Researcher: The target is a glutaredoxin from Eubacteriales, with this sequence: MKKVIMYGSPMCGDCVEAKKVLEAEQIRYGYVDVTAGMAHLKKFLNLRDNRPEFDAVKAEGKIGIPCFVVDDKDLYIMLPEDLDVLR

The starting binder is: SSSSSDNDEMIRAFLKDIKEMLESGKISKEEAEFGARLVRRFAKDPEMRELIESFMDYVKRKS

A model of the two together, with the target as the first chain:
């Protein structure tokens, strides 16, 4: 079973839908609400500022949520098409 | 969250946190501006949008 941490916000529609999919597929995950406070947002910004996966997102002026970090290693922006990478 | 009024309450709480951390020196102006722009994406009510814009103006003038 992989360690999955999701960064998102309850105000973000894509994040709400992603949570529904993970729960329907019985995929376990930890959740960081980046709008719960700046301490939580800073954790996300550390990823966003240092991971090259965000280069296109930043160039497009997008936030980059939902974001999934698997086993503290692989990073996906939006739900991956193959959910088995999260299992 | 499901409604814009629920979003408004979360946005107000988040802006309060940003202000407190900025005033205590725990975050930069750039971090505060990013946080405000983030929640601006979820503000549908014109009154809330104006609140966020005023907050961003305050952040820009913070020395």
């Amino acid at each position: 079973m992989k360690k999955v941490i999701m960064y998102g916000s309850p105000m973000c529609g894509d994040c709400v839908e992603a949570k529904k999919v993970l729960e329907a597929e019985q995929i376990r995950y930890g959740y960081v609400d980046v709008t719960a406070g700046m301490a939580h947002l800073k954790k996300f910004l550390n990823l966003r500022d240092n991971r090259p996966e965000f280069d296109a997102v930043k160039a497009e002026g997008k936030i980059g949520i939902p974001c999934f970090v698997v086993d503290d290693k692989d990073l996906y922006i939006m739900l991956p098409e193959d959910l088995d990478v999260l299992r | 969250s499901s409604s814009s009024s629920d979003n408004d309450e979360m946005i107000r709480a988040f802006l309060k946190d940003i202000k407190e951390m900025l005033e205590s020196g725990k975050i930069s102006k750039e971090e505060a501006e990013f946080g405000a722009r983030l929640v601006r994406r979820f503000a549908k009510d014109p009154e809330m949008r104006e609140l966020i814009e005023s907050f961003m103006d305050y952040v820009k003038r913070k020395s």

Modeller: Nothing here is measured in a lab; every structure and outcome is a computed prediction.

Researcher: Binder Asn7, in the first helix, rests against target Met11. Say we engineer Asn7Val into the binder. Gain, loss, or no real change in binding?

Modeller: A large predicted loss, so the starting design remains the baseline. Val7 still touches target Met11, and the contacts don't explain the drop. Asparagine often stabilizes the start of a helix, which may matter here.

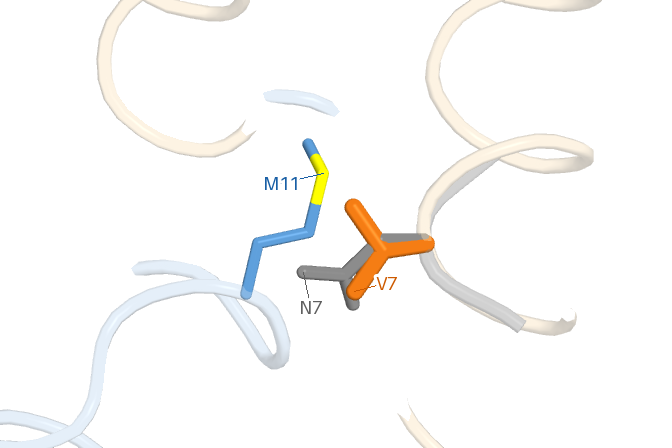
Asn7Val beside target Met11, with the old side chain gray, the new one orange and the target blue. Dashes in these pictures mark polar contacts in a single prediction; a bond that most other predictions lack is treated as absent in the text.

Researcher: Further along that helix, Phe14 sits among target Thr35, Gly37, Met38 and Leu41. Would the Phe14Trp variant outcompete the baseline?

Modeller: No, it is predicted to lose by a wide margin. Its placement on the target becomes uncertain. The larger indole ring probably overfills a space that suits phenylalanine.

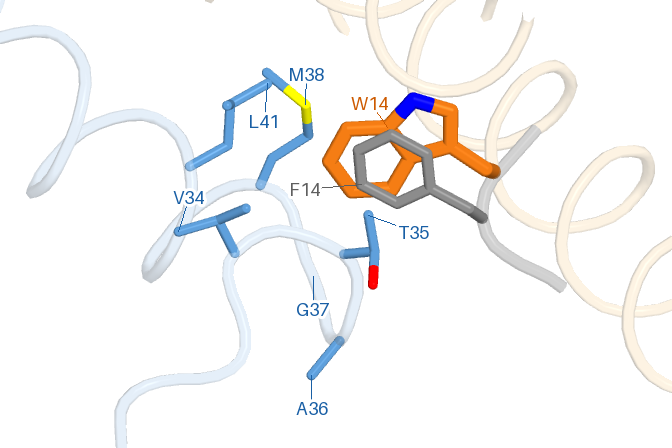
Phe14Trp with target Thr35, Gly37, Met38 and Leu41.

Researcher: Binder Ile11 touches target Met11. In the binder's second helix, Phe34 meets target Leu41, Leu45, Arg48 and Ile63, while Phe42 covers target Met11 and Cys12. Could Ile11Val/Phe34Val/Phe42Tyr cost the binder some grip?

Modeller: Yes, the modelled grip loosens sharply, and no reliable arrangement emerges. Both valines remove nonpolar bulk, and tyrosine adds a hydroxyl that may be costly to bury. Any of these could be responsible.

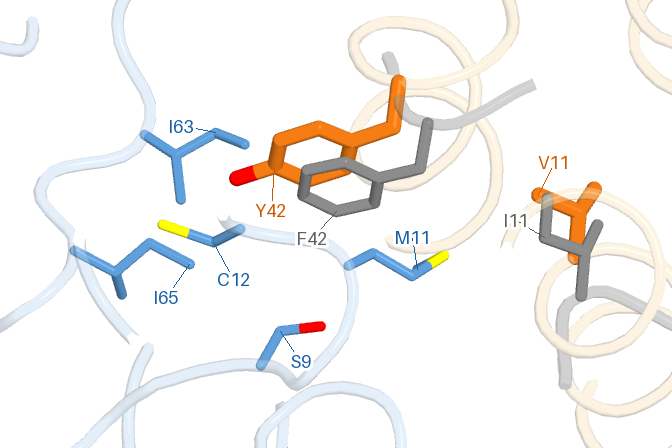
Phe42Tyr and Ile11Val with target Met11, Cys12 and Ile63.

Researcher: Met21, in the binder's first helix, leans on target Met38. Is Met21Thr harmful or helpful?

Modeller: Helpful, by the prediction, and it becomes the baseline. Thr21 keeps that contact, while binder Asp17 now also touches target Gly37, and binder Ile27 reaches target Lys42. A shorter side chain may let its neighbours settle closer.

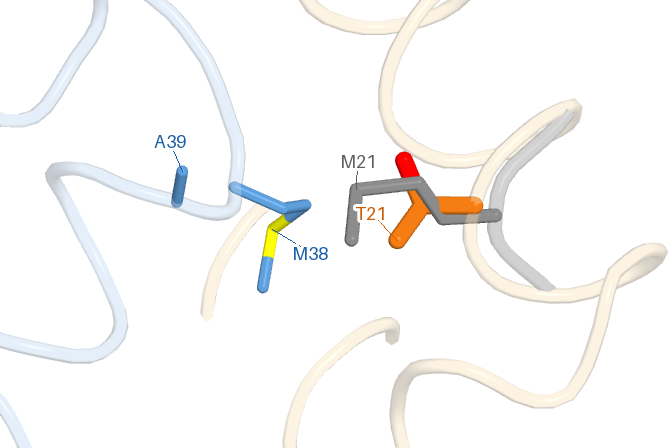
Met21Thr with target Met38 and Ala39.

Researcher: Binder Ile18 also touches target Met38. Say we replace it along with the rings facing target Leu45 and Met11, giving Ile18Glu/Phe34Tyr/Phe42Ile. Gain, loss, or no real change?

Modeller: A large computed loss, with no dependable placement. Putting a charge against methionine could be costly, but so could adding a hydroxyl to one ring or removing the other. Their effects can't be separated.

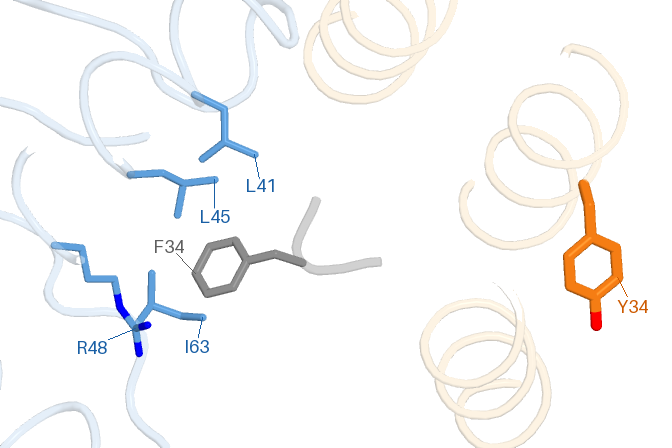
Phe34Tyr laid onto the baseline pose, with target Leu41, Leu45, Arg48 and Ile63.

Researcher: Glu31, in the binder's second helix, lies against target Lys42 and forms a salt bridge with it. Would Glu31Gln outcompete the baseline?

Modeller: Plausibly not; they look evenly matched in the prediction, so the baseline stays. Gln31 gives up the salt bridge and touches target Leu45. Either the charge pair contributes little, as is common near solvent, or the new contact compensates.

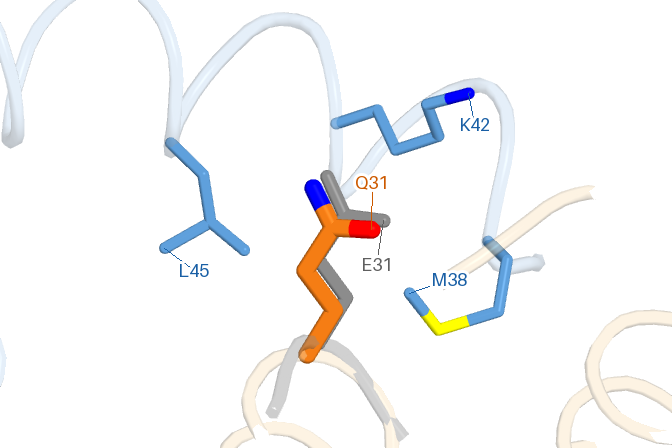
Glu31Gln with target Met38, Lys42 and Leu45.

Researcher: Binder Met10 touches target Pro10 and Met11, and binder Leu38 meets target Thr35, Leu41 and Ile63. Could Met10Arg/Glu31Leu/Leu38Phe, which also replaces the bridging glutamate, weaken the grip?

Modeller: Yes, the predicted grip is far looser. Arg10 keeps the same partners, Leu31 touches target Met38 and Lys42, and Phe38 adds target Val34. However, binder Lys26 loses its backbone hydrogen bond to target Lys42, binder Ile27 leaves that lysine, and binder Phe34 leaves target Leu41. The new ring might wedge the surfaces apart, though it isn't tested alone.

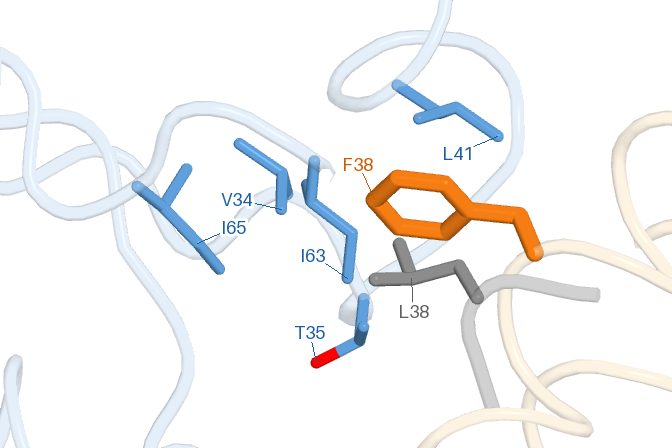
Leu38Phe with target Val34, Thr35, Leu41 and Ile63.

Researcher: Binder Ile18 sits against target Met38, while the binder's loop residue Lys26 and nearby Glu31 both hold target Lys42. Is Ile18His/Lys26Glu/Glu31Ile harmful or helpful?

Modeller: Very harmful, the prediction suggests, and the binder can't be placed with confidence. This is another large loss involving a more polar residue at binder position 18. That hints at a need for nonpolar contact there, but other substitutions accompany it both times.

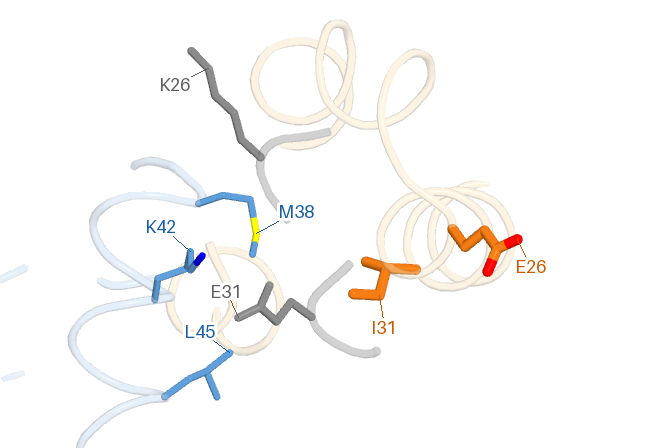
Glu31Ile and Lys26Glu laid onto the baseline pose, with target Met38, Lys42 and Leu45.

Researcher: Say we introduce only Phe42Asp, where the binder's ring covers target Met11 and Cys12. Gain, loss, or no real change?

Modeller: A large predicted loss, leaving no trustworthy pose. Aspartate is short and charged, and probably a poor partner for these sulfur-containing side chains. The earlier tyrosine and isoleucine variants are also consistent with a preference for phenylalanine, but only this step isolates the position.

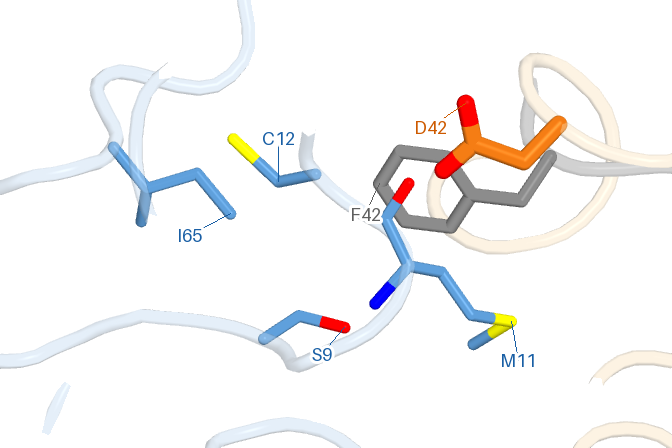
Phe42Asp with target Ser9, Met11, Cys12 and Ile65.

Researcher: Binder Lys26 and Glu31 engage target Lys42, whereas Glu50, in the binder's third helix, has no consistent target partner. Would Lys26Glu/Glu31Phe/Glu50Ala outcompete the baseline?

Modeller: No, it is expected to lose heavily. Glu26 keeps the backbone bond, Ala50 stays off the interface, and Phe31 touches target Leu41, Lys42 and Leu45. Meanwhile binder Asp17, Ile27 and Leu38 lose target Gly37, Lys42 and Thr35, respectively. The ring may make its contacts at their expense, though an effect of Ala50 on the fold is also possible.

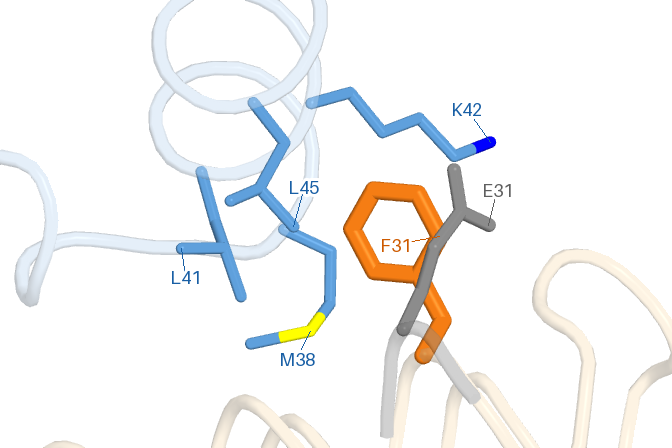
Glu31Phe with target Met38, Leu41, Lys42 and Leu45.

Researcher: Binder Phe14 and Leu38 share target Thr35 and Leu41. Binder Asp17 touches target Gly37 and hydrogen-bonds to the backbone of target Met38. Could Phe14Met/Asp17Ser/Leu38Gly cost some grip?

Modeller: Yes, the modelled grip loosens, and the binder sits differently. Met14 retains only target Thr35 and Leu41. Ser17 bonds to the backbone of target Thr35 and touches Gly37, while binder Gly38 just grazes target Leu45. Losing so much central bulk plausibly lets the binder shift, and glycine can also destabilize a helix.

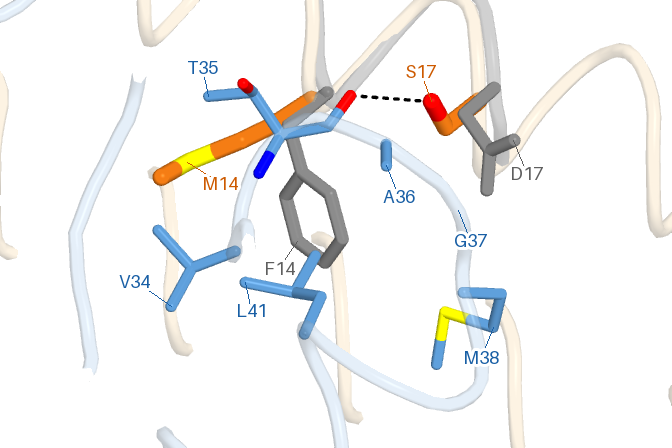
Phe14Met and Asp17Ser, with the old binder laid onto the new pose, beside target Thr35, Gly37, Met38 and Leu41.

Researcher: Is Leu38Ile alone harmful or helpful, given that this leucine meets target Thr35, Leu41 and Ile63?

Modeller: Harmful, as computed. Ile38 keeps target Leu41 and Ile63 but loses Thr35, which binder Val39 picks up. Binder Glu31 also packs less closely against target Lys42. Isoleucine is the same size as leucine but branches nearer the backbone, so shape seems to matter here.

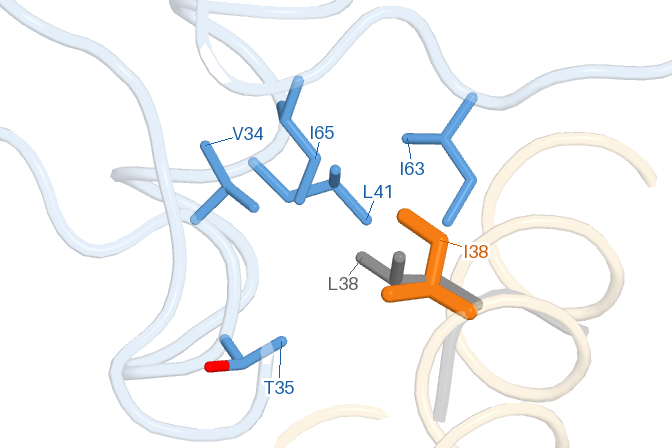
Leu38Ile with target Thr35, Leu41 and Ile63.

Researcher: Binder Ile11 touches target Met11, binder Thr21 touches target Met38, and Ile27 in the binder's loop spans target Met38 and Lys42. Say we make Ile11Val/Thr21Ile/Ile27Glu. Gain, loss, or no real change?

Modeller: A large predicted loss, with the pose too uncertain to read contacts from. A charge beside target Met38 is one suspect. Ile11Val also appears in an earlier large loss, and Thr21Ile may undo the benefit of threonine.

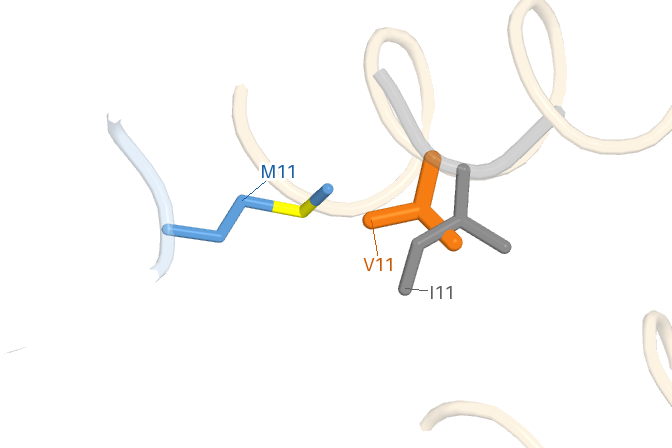
Ile11Val laid onto the baseline pose, with target Met11.

Researcher: Binder Met10 lies on target Pro10 and Met11, binder Ile27 lies on target Met38 and Lys42, and binder Glu33 has no lasting target contact. Would Met10Ile/Ile27Val/Glu33Met outcompete the baseline?

Modeller: Yes, the prediction suggests it would, and all three join Thr21 in the new baseline. Ile10 keeps both partners, Val27 keeps only target Met38, and Met33 stays off the interface. Binder Val39 now reaches target Met11. Compact nonpolar side chains may fit more snugly, but no single substitution can take the credit.

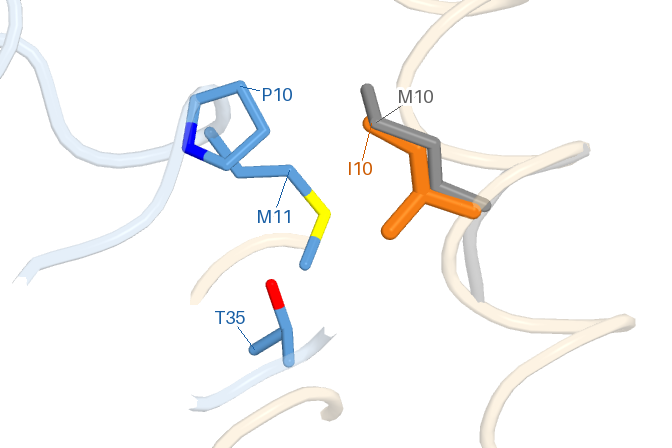
Met10Ile with target Pro10, Met11 and Thr35.

Researcher: In this baseline, binder Glu31 still forms its salt bridge with target Lys42. Could Glu31Gln cost some grip now?

Modeller: No, the predicted grip stays about as before, and Glu31 is retained. Gln31 touches target Lys42 and Leu45 without the charge pairing, again suggesting that a similarly shaped neutral residue is enough.

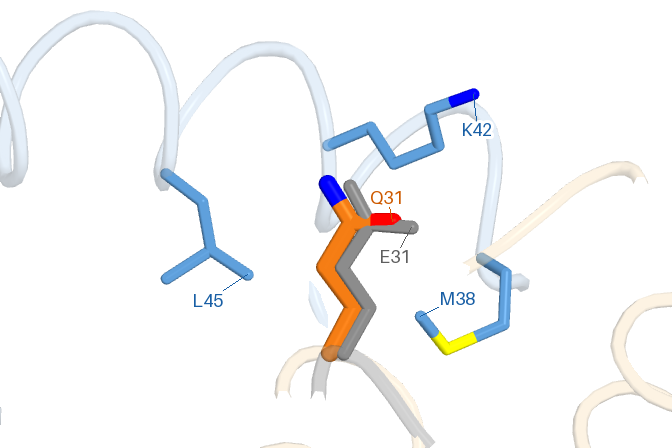
Glu31Gln with target Met38, Lys42 and Leu45.

Researcher: Binder Lys44 is in a loop with no regular target contact. Is changing it along with the two polar partners of target Lys42, as Lys26Glu/Glu31Gln/Lys44Arg, harmful or helpful?

Modeller: Neither, by the prediction, so the baseline stands. Gln31 touches target Lys42 and Leu45, and Arg44 finds no steady partner. Glu26 keeps the hydrogen bond, probably tolerating the charge reversal because that bond uses its backbone.

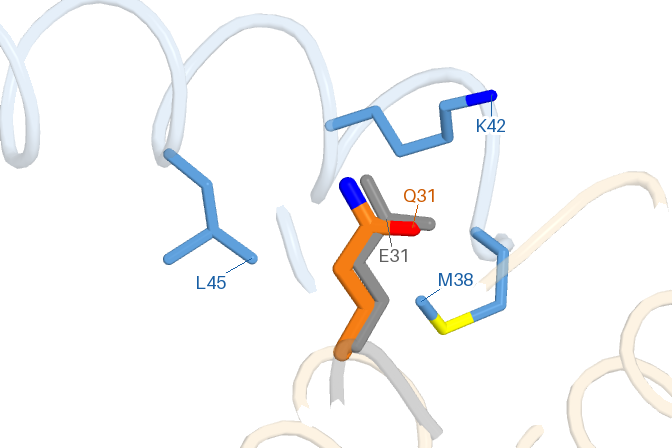
Glu31Gln in the Lys26Glu/Glu31Gln/Lys44Arg variant, with target Met38, Lys42 and Leu45.

Researcher: Ser3, in the binder's opening loop, also lacks a stable target contact. Say we combine it with the same pair at target Lys42, as Ser3Thr/Lys26Glu/Glu31Gln. Gain, loss, or no real change?

Modeller: No real change is predicted, and none of these is carried forward. Thr3 stays uninvolved, Glu26 keeps its backbone bond, and Gln31 touches target Lys42. This suggests that the earlier losses involving Lys26Glu owe more to the accompanying substitutions.

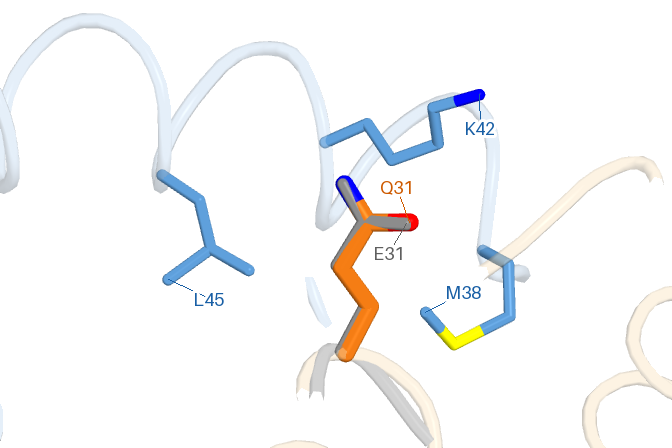
Glu31Gln in the Ser3Thr/Lys26Glu/Glu31Gln variant, with target Met38, Lys42 and Leu45.

Researcher: Which design comes out best overall?

Modeller: The one carrying Met10Ile/Met21Thr/Ile27Val/Glu33Met. It is predicted to bind far better than the start, with a confidently modelled interface. Its sequence is: SSSSSDNDEIIRAFLKDIKETLESGKVSKEEAMFGARLVRRFAKDPEMRELIESFMDYVKRKS

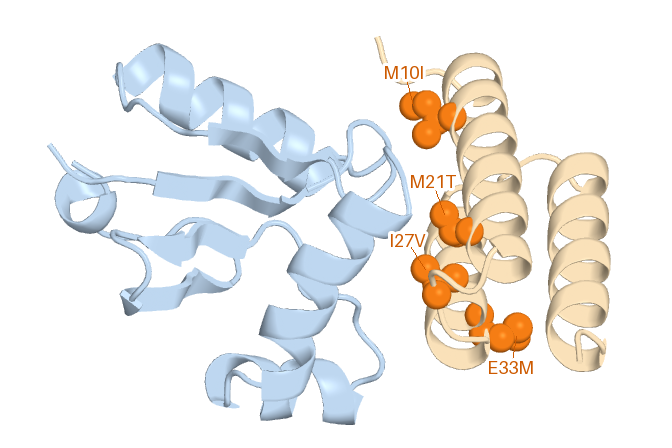
The whole final complex, with the target pale blue, the binder pale orange and the side chains that differ from the start as orange spheres.

Researcher: What does this target want from a binder?

Modeller: The predictions favor closely fitted nonpolar side chains over three patches. Target Pro10, Met11 and Cys12 are covered by binder Ile10, Ile11, Val39 and Phe42, with Asn7 preferred over valine alongside. Target Met38 is surrounded by binder Phe14, Ile18 and the compact Thr21 and Val27. The surface formed by target Thr35, Leu41, Leu45 and Ile63 takes binder Phe14, Phe34 and Leu38.

Around these, binder Asp17 and Arg41 hydrogen-bond to the target backbone at Met38 and Gly61, respectively, and the backbone of binder residue 26 holds target Lys42. That position accepts lysine or glutamate, and binder position 31 does about equally well with glutamate or glutamine.

In the binder, the predictions argue most directly against valine at 7, tryptophan at 14, isoleucine at 38 and aspartate at 42. Less certainly, since the substitutions come in groups, they disfavor polar residues at 18, charge at 10 or 27, valine at 11, replacing Phe34, and large nonpolar residues at 31. They favor preserving the fit of the central rings and leucine over adding bulk to reach more of the target.